Mutations in a minibinder against an arginyl-tRNA synthetase N-terminal domain

The target was a protein from Candidatus Saccharibacteria containing an arginyl-tRNA synthetase N-terminal domain, and the binder was a 94-residue helical miniprotein. None of the binders was made or assayed, so all structures and binding outcomes are predictions.

Target sequence: MEQIISQVVKQLFDQDISVQLTRPDPKFGDFATNVALQLAKPLGKNPREIAETIAEKLRKQEEFSEVSVAGPGFINVKLSDQAVLNFLKERANDKARRSNSCN

Starting binder sequence: SRRLLRRVLRYHLRRLERNPKVRPIKEAYERAYNDPDLEEEALQEAIEKVKGDPKLLRVLMRMDYILDKAEEAEGDEGFEEYLASFDRAVDAVR

Structure prediction before any mutation:
Amino acid sequence: MEQIISQVVKQLFDQDISVQLTRPDPKFGDFATNVALQLAKPLGKNPREIAETIAEKLRKQEEFSEVSVAGPGFINVKLSDQAVLNFLKERANDKARRSNSCN
Amino acid sequence: SRRLLRRVLRYHLRRLERNPKVRPIKEAYERAYNDPDLEEEALQEAIEKVKGDPKLLRVLMRMDYILDKAEEAEGDEGFEEYLASFDRAVDAVR
Repeated sequence: MEQIISQVVKQLFDQDISVQLTRPDPKFGDFATNVALQLAKPLGKNPREIAETIAEKLRKQEEFSEVSVAGPGFINVKLSDQAVLNFLKERANDKARRSNSCN
Repeated sequence: SRRLLRRVLRYHLRRLERNPKVRPIKEAYERAYNDPDLEEEALQEAIEKVKGDPKLLRVLMRMDYILDKAEEAEGDEGFEEYLASFDRAVDAVR
């Protein structure tokens, strides 16, 4: 998940940045990020404008069904139904690998 | 910590029981109630039971996040906020 957003940032701005996600109220979506605010200094740009550019690119991804920009540049995302399923499958696979390593 | 993980899982199961629409998630995690080491098998079972319902998948996604945080944590600071968010997600399934 963070990797998808990181790749979009790299494509748009040629910046390598660690993306952190938070959990907004469910009515706003599945995840929120302040990555645009983090990019404001390196890019010398308005964080709201950065967020709008990122959001526009994310809306074209099949993984995101809704993308909105809030406040000074927070990005709220809602995963598509398939992306939620894929995310959970990756989580289950990750847990299984940790369990097997305890043999 | 395992102690916090068991407490949080118990809370989740009690909350899930109150809403019949989330029953498949409760059924998948019932075995983990007595043995938290079964959580990985519970997640796999829950995914299979709810993969056709996007709202339930999102409830499951929030639950899995909170359980993962509980496993890593040493104290219970901030978990009330996480659990309140989970309650809202369950209520949204109505």

The site on the target combined a helical face (D81 to K95), strand residues D30, F31 and L79, and a loop including R23 to P26. Its hydrophobic middle, around F31, V84, F87 and L88, was flanked by acidic D30 and D81 and basic R91 and K95. The starting binder met it with helices 3, 4 and 5. Each variant was made from, and compared with, the best design up to that point, called the working design.

1. The variant carrying R62W and Y65H ranked about level with the starting design. Binder R62 had hydrogen-bonded to the backbone of target P24 and rested against P26, whereas tryptophan lay against target T22, R23 and F31. Binder H65 gave up the tyrosine's packing on target R23 and only grazed the surface. New aromatic packing may have offset the lost contacts, and the mutations were not kept.

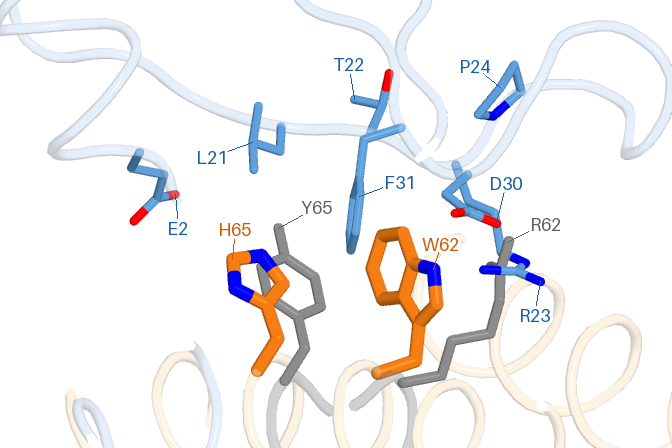
R62W and Y65H near target T22, R23, P24 and F31, with old side chains in gray, new ones in orange and target residues in blue. These views use one predicted model apiece and draw its polar contacts as dashes; the text counts only contacts that most of the models share.

2. With E40A, Q44R and M61F, the score was essentially unchanged, and the starting design stayed. Binder A40 still touched target K95 and A96, while R44 packed against target A92 and hydrogen-bonded to N93. In helix 4, binder F61 kept methionine's contacts with target D30, F31, V84 and F87 but exchanged L88 for L79. The hydrophobic middle evidently had room for a ring.

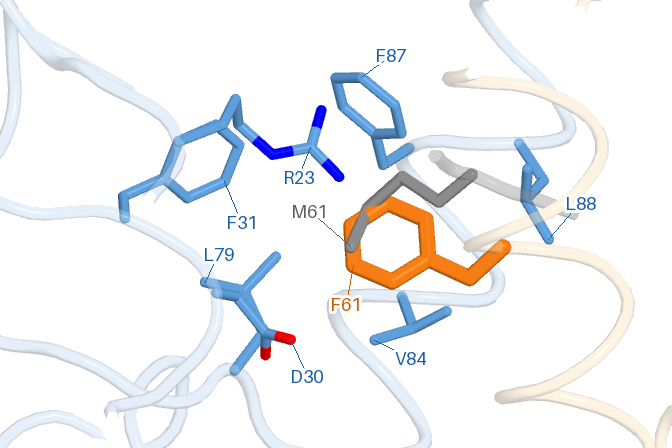
M61F among target D30, F31, L79, V84, F87 and L88.

3. The combination R58F, L60I and M61E was far less likely to bind, by the model, and was discarded. No reliable binding pose emerged. Binder R58 had formed salt bridges with target D30 and D81, which phenylalanine cannot do, and E61 would have put a negative charge among hydrophobic side chains and beside target D30. Either could explain the loss, as could altered packing of binder position 60 against target L88.

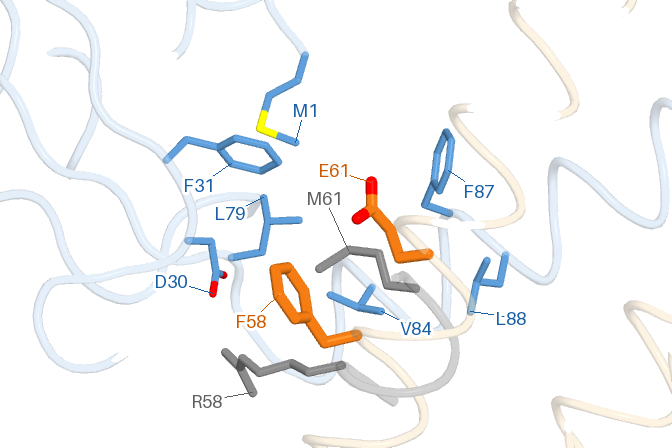
M61E and R58F, with target D30, F31, L79, V84, F87 and L88.

4. K51Q left the ranking much as it was and was not retained. Lysine and glutamine at this binder loop position both only brushed target L85, so the charge appeared to matter little.

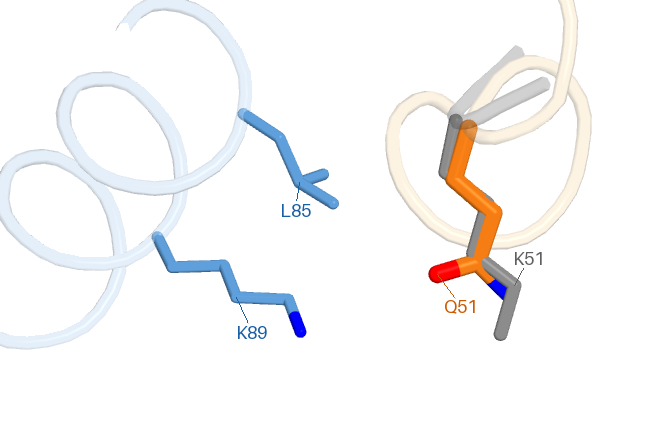
K51Q beside target L85 and K89.

5. R58K with M61L scored about the same as the starting design, which remained in place. Binder K58 preserved the salt bridge to target D30 but lost the bonds to D81 and the L79 backbone. Binder L61 covered target D30, V84 and F87 without reaching F31 or L88, and binder R62 also paired with target D30. Conserving positive charge at 58 and hydrophobicity at 61 apparently sufficed.

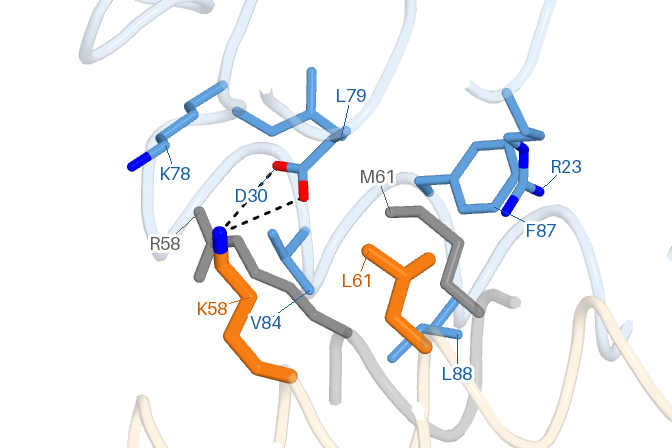
M61L and R58K, with target D30, K78, L79, V84 and F87.

6. The variant with Q44A, M61F and S85A ranked higher and became the working design. Binder F61 again lay against target D30, F31, L79, V84 and F87. In helix 5, binder A85 packed on target P26, which serine had scarcely reached, while A44 stayed marginal to target A92. Binder R62 gained a salt bridge to target D30, and R58 lost its bridge to D81. A methyl group suits a proline ring, and alanine favors helices, so the alanines may have helped, particularly as M61F had brought no gain in variant 2. No mutation was isolated, however.

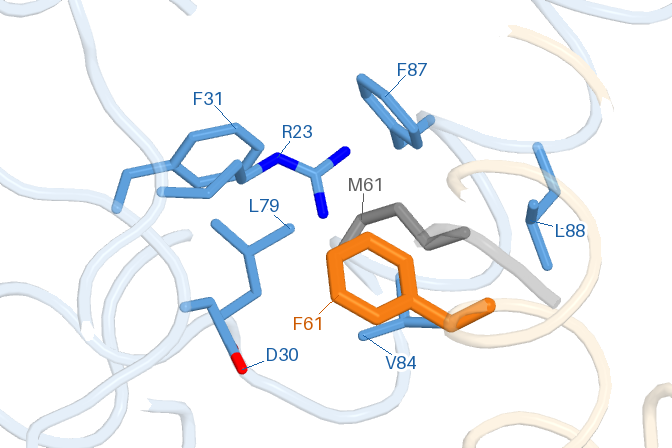
M61F with target R23, D30, F31, L79, V84 and F87.

7. R62K, Y65Q and Y82W together scored on a par with the working design and were set aside. Binder K62 maintained the salt bridge to target D30, and Q65 hydrogen-bonded to target R23 while touching F31 and F87. Binder W82, like tyrosine, packed against target R23 and P26 and bonded to the P24 backbone, though not to that of R23. The replacements largely reproduced the existing interactions.

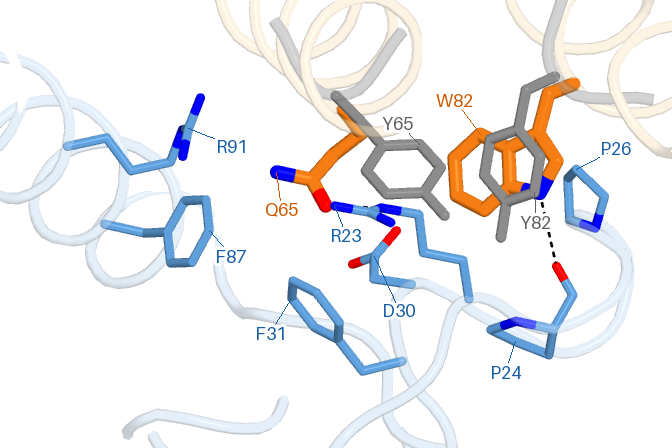
Y82W and Y65Q, with target R23, P24, P26, F31 and F87.

8. A89L was inferior by the score and was rejected. Neither alanine nor leucine at this binder position held a persistent contact with the target. Elsewhere, binder Y82 lost its hydrogen bonds to the backbone of target R23 and P24, and binder R62 its bridge to target D30, although R58 regained target D81. The larger side chain may have shifted helix 5 against the target loop.

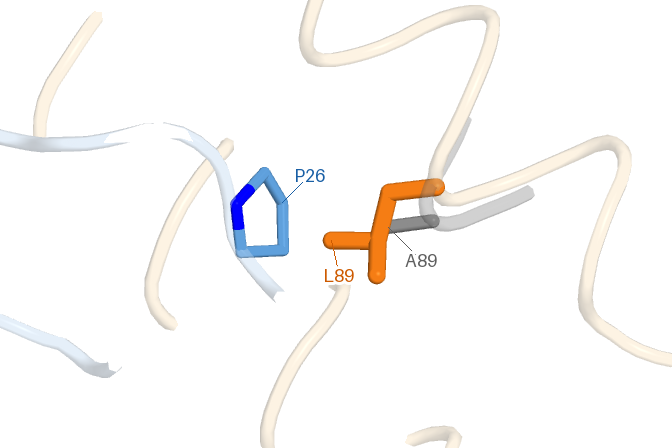
A89L near target P26, with the old binder superimposed on the new pose.

9. The pair D64E and D68N scored below the working design and was dropped. Both binder aspartates had formed salt bridges with target R91. The longer E64 kept its bridge but no longer packed against that arginine, while neutral N68 offered a hydrogen bond in place of an ion pair. Weaker charge complementarity was a plausible cause, though the added length at 64 could also have contributed.

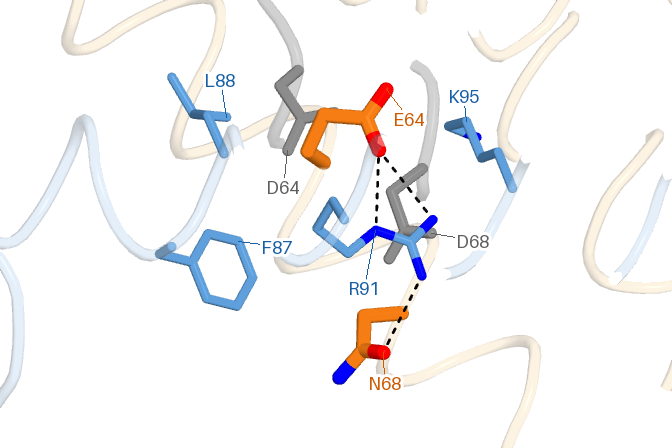
D64E and D68N, with target F87, L88, R91 and K95.

10. K55A made no appreciable difference to the score and was not adopted. Although in helix 4, this binder position had no lasting contact with the target in either form.

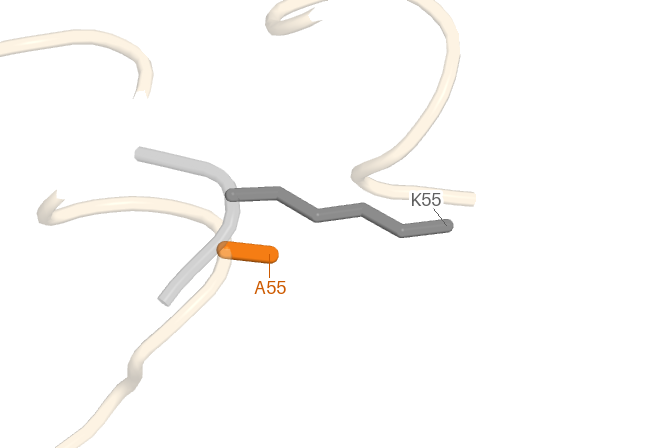
K55A, with no target residue near enough to be drawn.

11. With I47Y and R62K, the binder was less likely to bind, by the model, so the working design stood. Binder Y47 kept isoleucine's contacts with target L88 and K89 and extended to A92, but binder E39 and E40 both lost hold of target K95. Binder K62 no longer paired with target D30. Since R62K had been tolerated in variant 7, the bulky tyrosine was the likelier cause, perhaps by displacing helix 3.

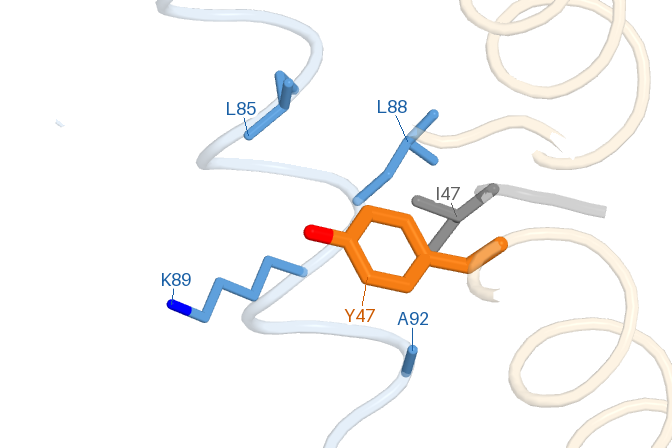
I47Y against target L85, L88, K89 and A92.

12. Y82F alone was superior by the score and was carried forward. Removing the hydroxyl cost this binder residue its hydrogen bonds to the backbone of target R23 and P24, yet the ring still packed against R23 and P26. Binder E81 came to rest on target D25, while D64 and D68 lost some packing on the target helix. The contacts did not clearly explain the gain, but they suggested that the ring mattered more than the hydrogen bonds.

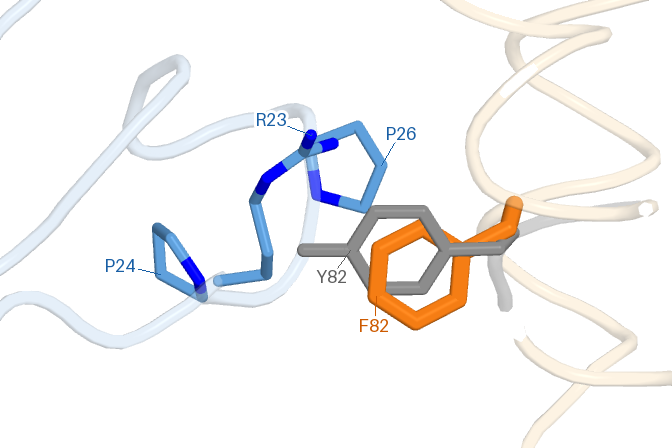
Y82F beside target R23, P24 and P26.

13. R62W and Y65H, the mutations of variant 1, now scored above the working design and were incorporated. Binder W62 gave up arginine's salt bridge to target D30 and packed on P26, while binder H65 kept the tyrosine's contact with target R23. Both placements differed from those in variant 1. Aromatic rings pack well against proline, and with binder F82 and A85 already at P26, tryptophan may have completed a nonpolar enclosure. The pair's value thus depended on the surrounding sequence.

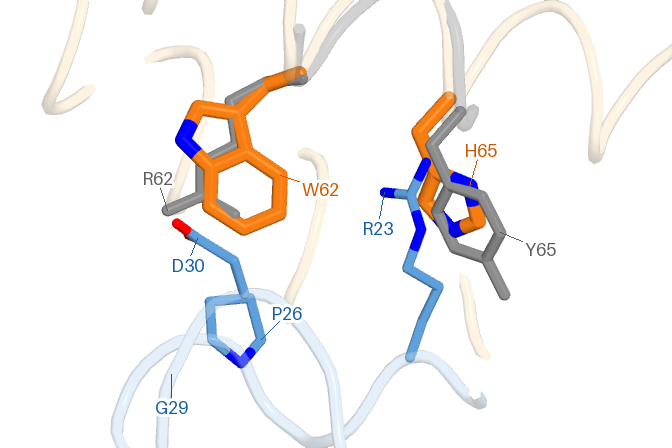
R62W and Y65H, with target R23, P26, G29 and D30.

14. The variant with E40A and K69V ranked much lower and was not kept. Binder A40 still packed on target K95 and added A96, while V69 only skimmed target R23, where lysine had made no stable contact. These changes hardly accounted for the fall. E40A had been tolerated in variant 2, so suspicion fell on valine, whose branched side chain is poorly suited to a helix.

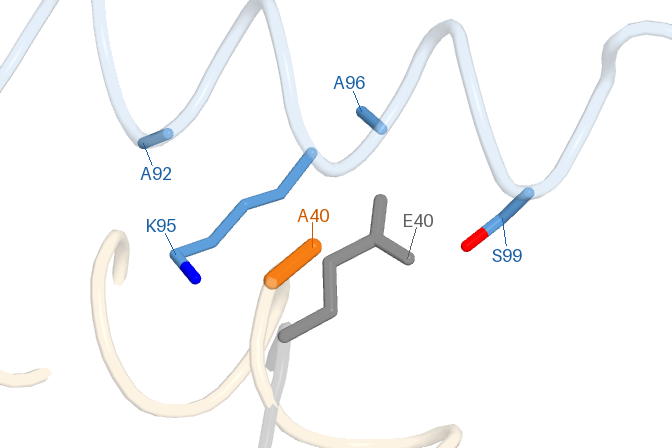
E40A near target A92, K95, A96 and S99.

15. L43F, R58G and E71L produced a variant far inferior by the score, and it was discarded. Binder F43 retained leucine's contacts with target R91, A92 and K95 and added L88, while position 71 stayed clear of the target. Binder G58 lost both the salt bridge to target D30 and the hydrogen bond to the L79 backbone. Glycine also destabilizes helices, making R58G the most plausible cause, though it was not tried alone.

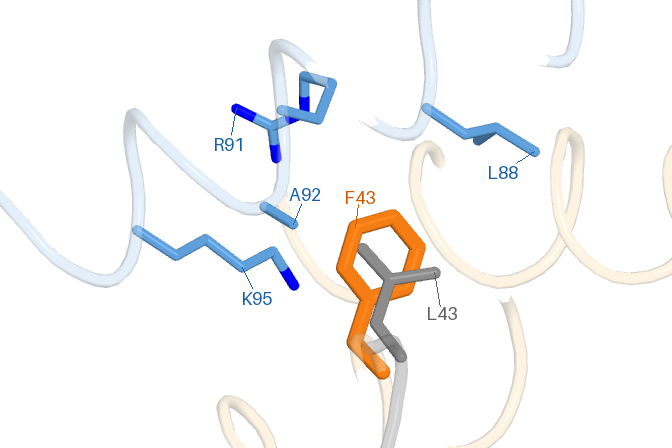
L43F against target L88, R91, A92 and K95.

16. F79M ranked alongside the working design without replacing it. Neither side chain at this position in binder helix 5 engaged the target consistently, and the exchange of hydrophobic residues appeared harmless.

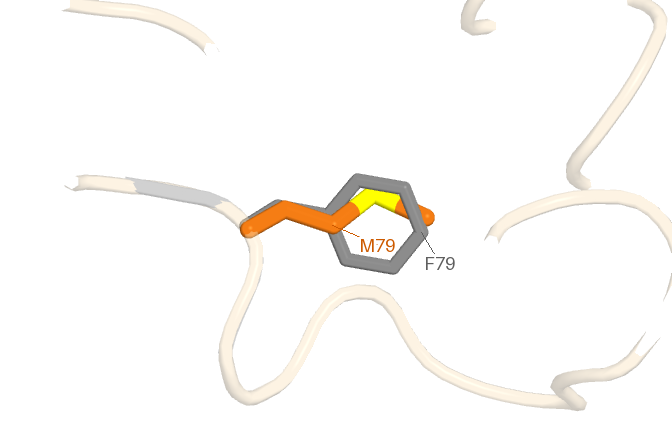
F79M, with no target residue within drawing distance.

17. K51I, L60I and W62Q together scored far below the working design and were rejected. Binder I51 and I60 still packed on target L85 and L88, respectively, but Q62 lost tryptophan's contact with target P26, as did binder E81. Uncovering the proline may have been costly. L60I, also present in variant 3, could have contributed by placing a β-branched residue in helix 4.

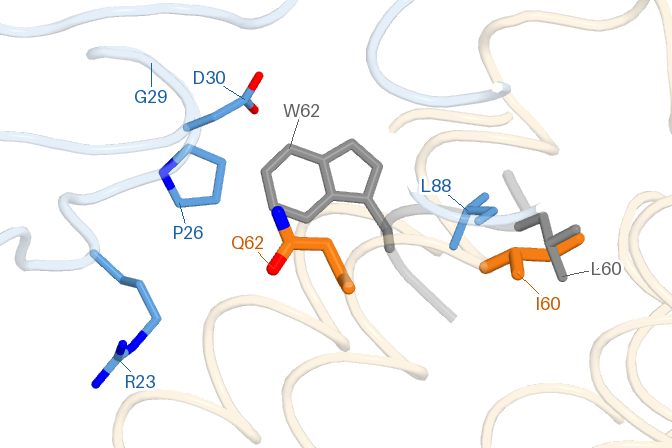
W62Q and L60I, with target R23, P26, D30 and L88.

18. The variant bearing R58Y, F61R and F82L was much less likely to bind, by the model, and was not adopted. The prediction gave no dependable pose. Binder Y58 could not form a salt bridge with target D30, R61 brought charge to the hydrophobic patch of target F31, V84 and F87, and L82 removed the ring from target R23 and P26. Their separate costs could not be resolved.

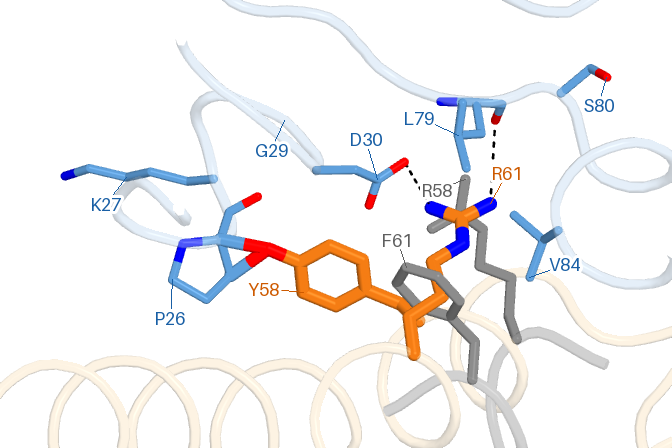
F61R and R58Y, with target P26, D30, L79 and V84.

The best design overall was variant 13, which carried Q44A, M61F, R62W, Y65H, Y82F and S85A. It ranked far higher than the starting design, and its interface was predicted with confidence.

Final binder sequence: SRRLLRRVLRYHLRRLERNPKVRPIKEAYERAYNDPDLEEEALAEAIEKVKGDPKLLRVLFWMDHILDKAEEAEGDEGFEEFLAAFDRAVDAVR

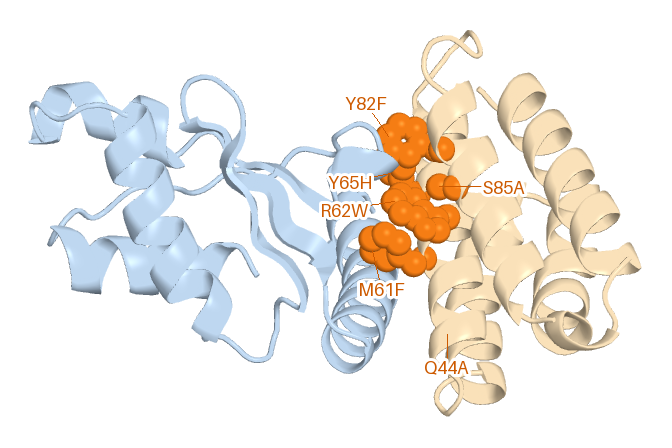
The final complex, with the target in pale blue, the binder in pale orange and side chains that differ from the start as orange spheres.

For this target, the predictions favored a hydrophobic center with complementary charges at its edges. Binder position 61 called for a sizable nonpolar side chain against target F31, V84 and F87, with phenylalanine in the best design. Binder L43, I47, L57 and L60 covered the target helix around L85, L88 and A92. Around target R23 and P26, the preferred binder arrangement was aromatic W62, H65 and F82 with a small A85, and only the preference for phenylalanine over tyrosine at 82 was shown in isolation. At the edges, the model favored a positive residue at binder position 58 facing target D30, and aspartates at 64 and 68 facing target R91 and K95.

The predictions argued against enlarging binder position 89. With less certainty, because the mutations came in groups, they also disfavored charge at 61, loss of the positive charge at 58, tyrosine at 47, glutamine in place of W62, and β-branched residues at 60 and 69. The substitutions tried singly at binder positions 51, 55 and 79 had little predicted effect.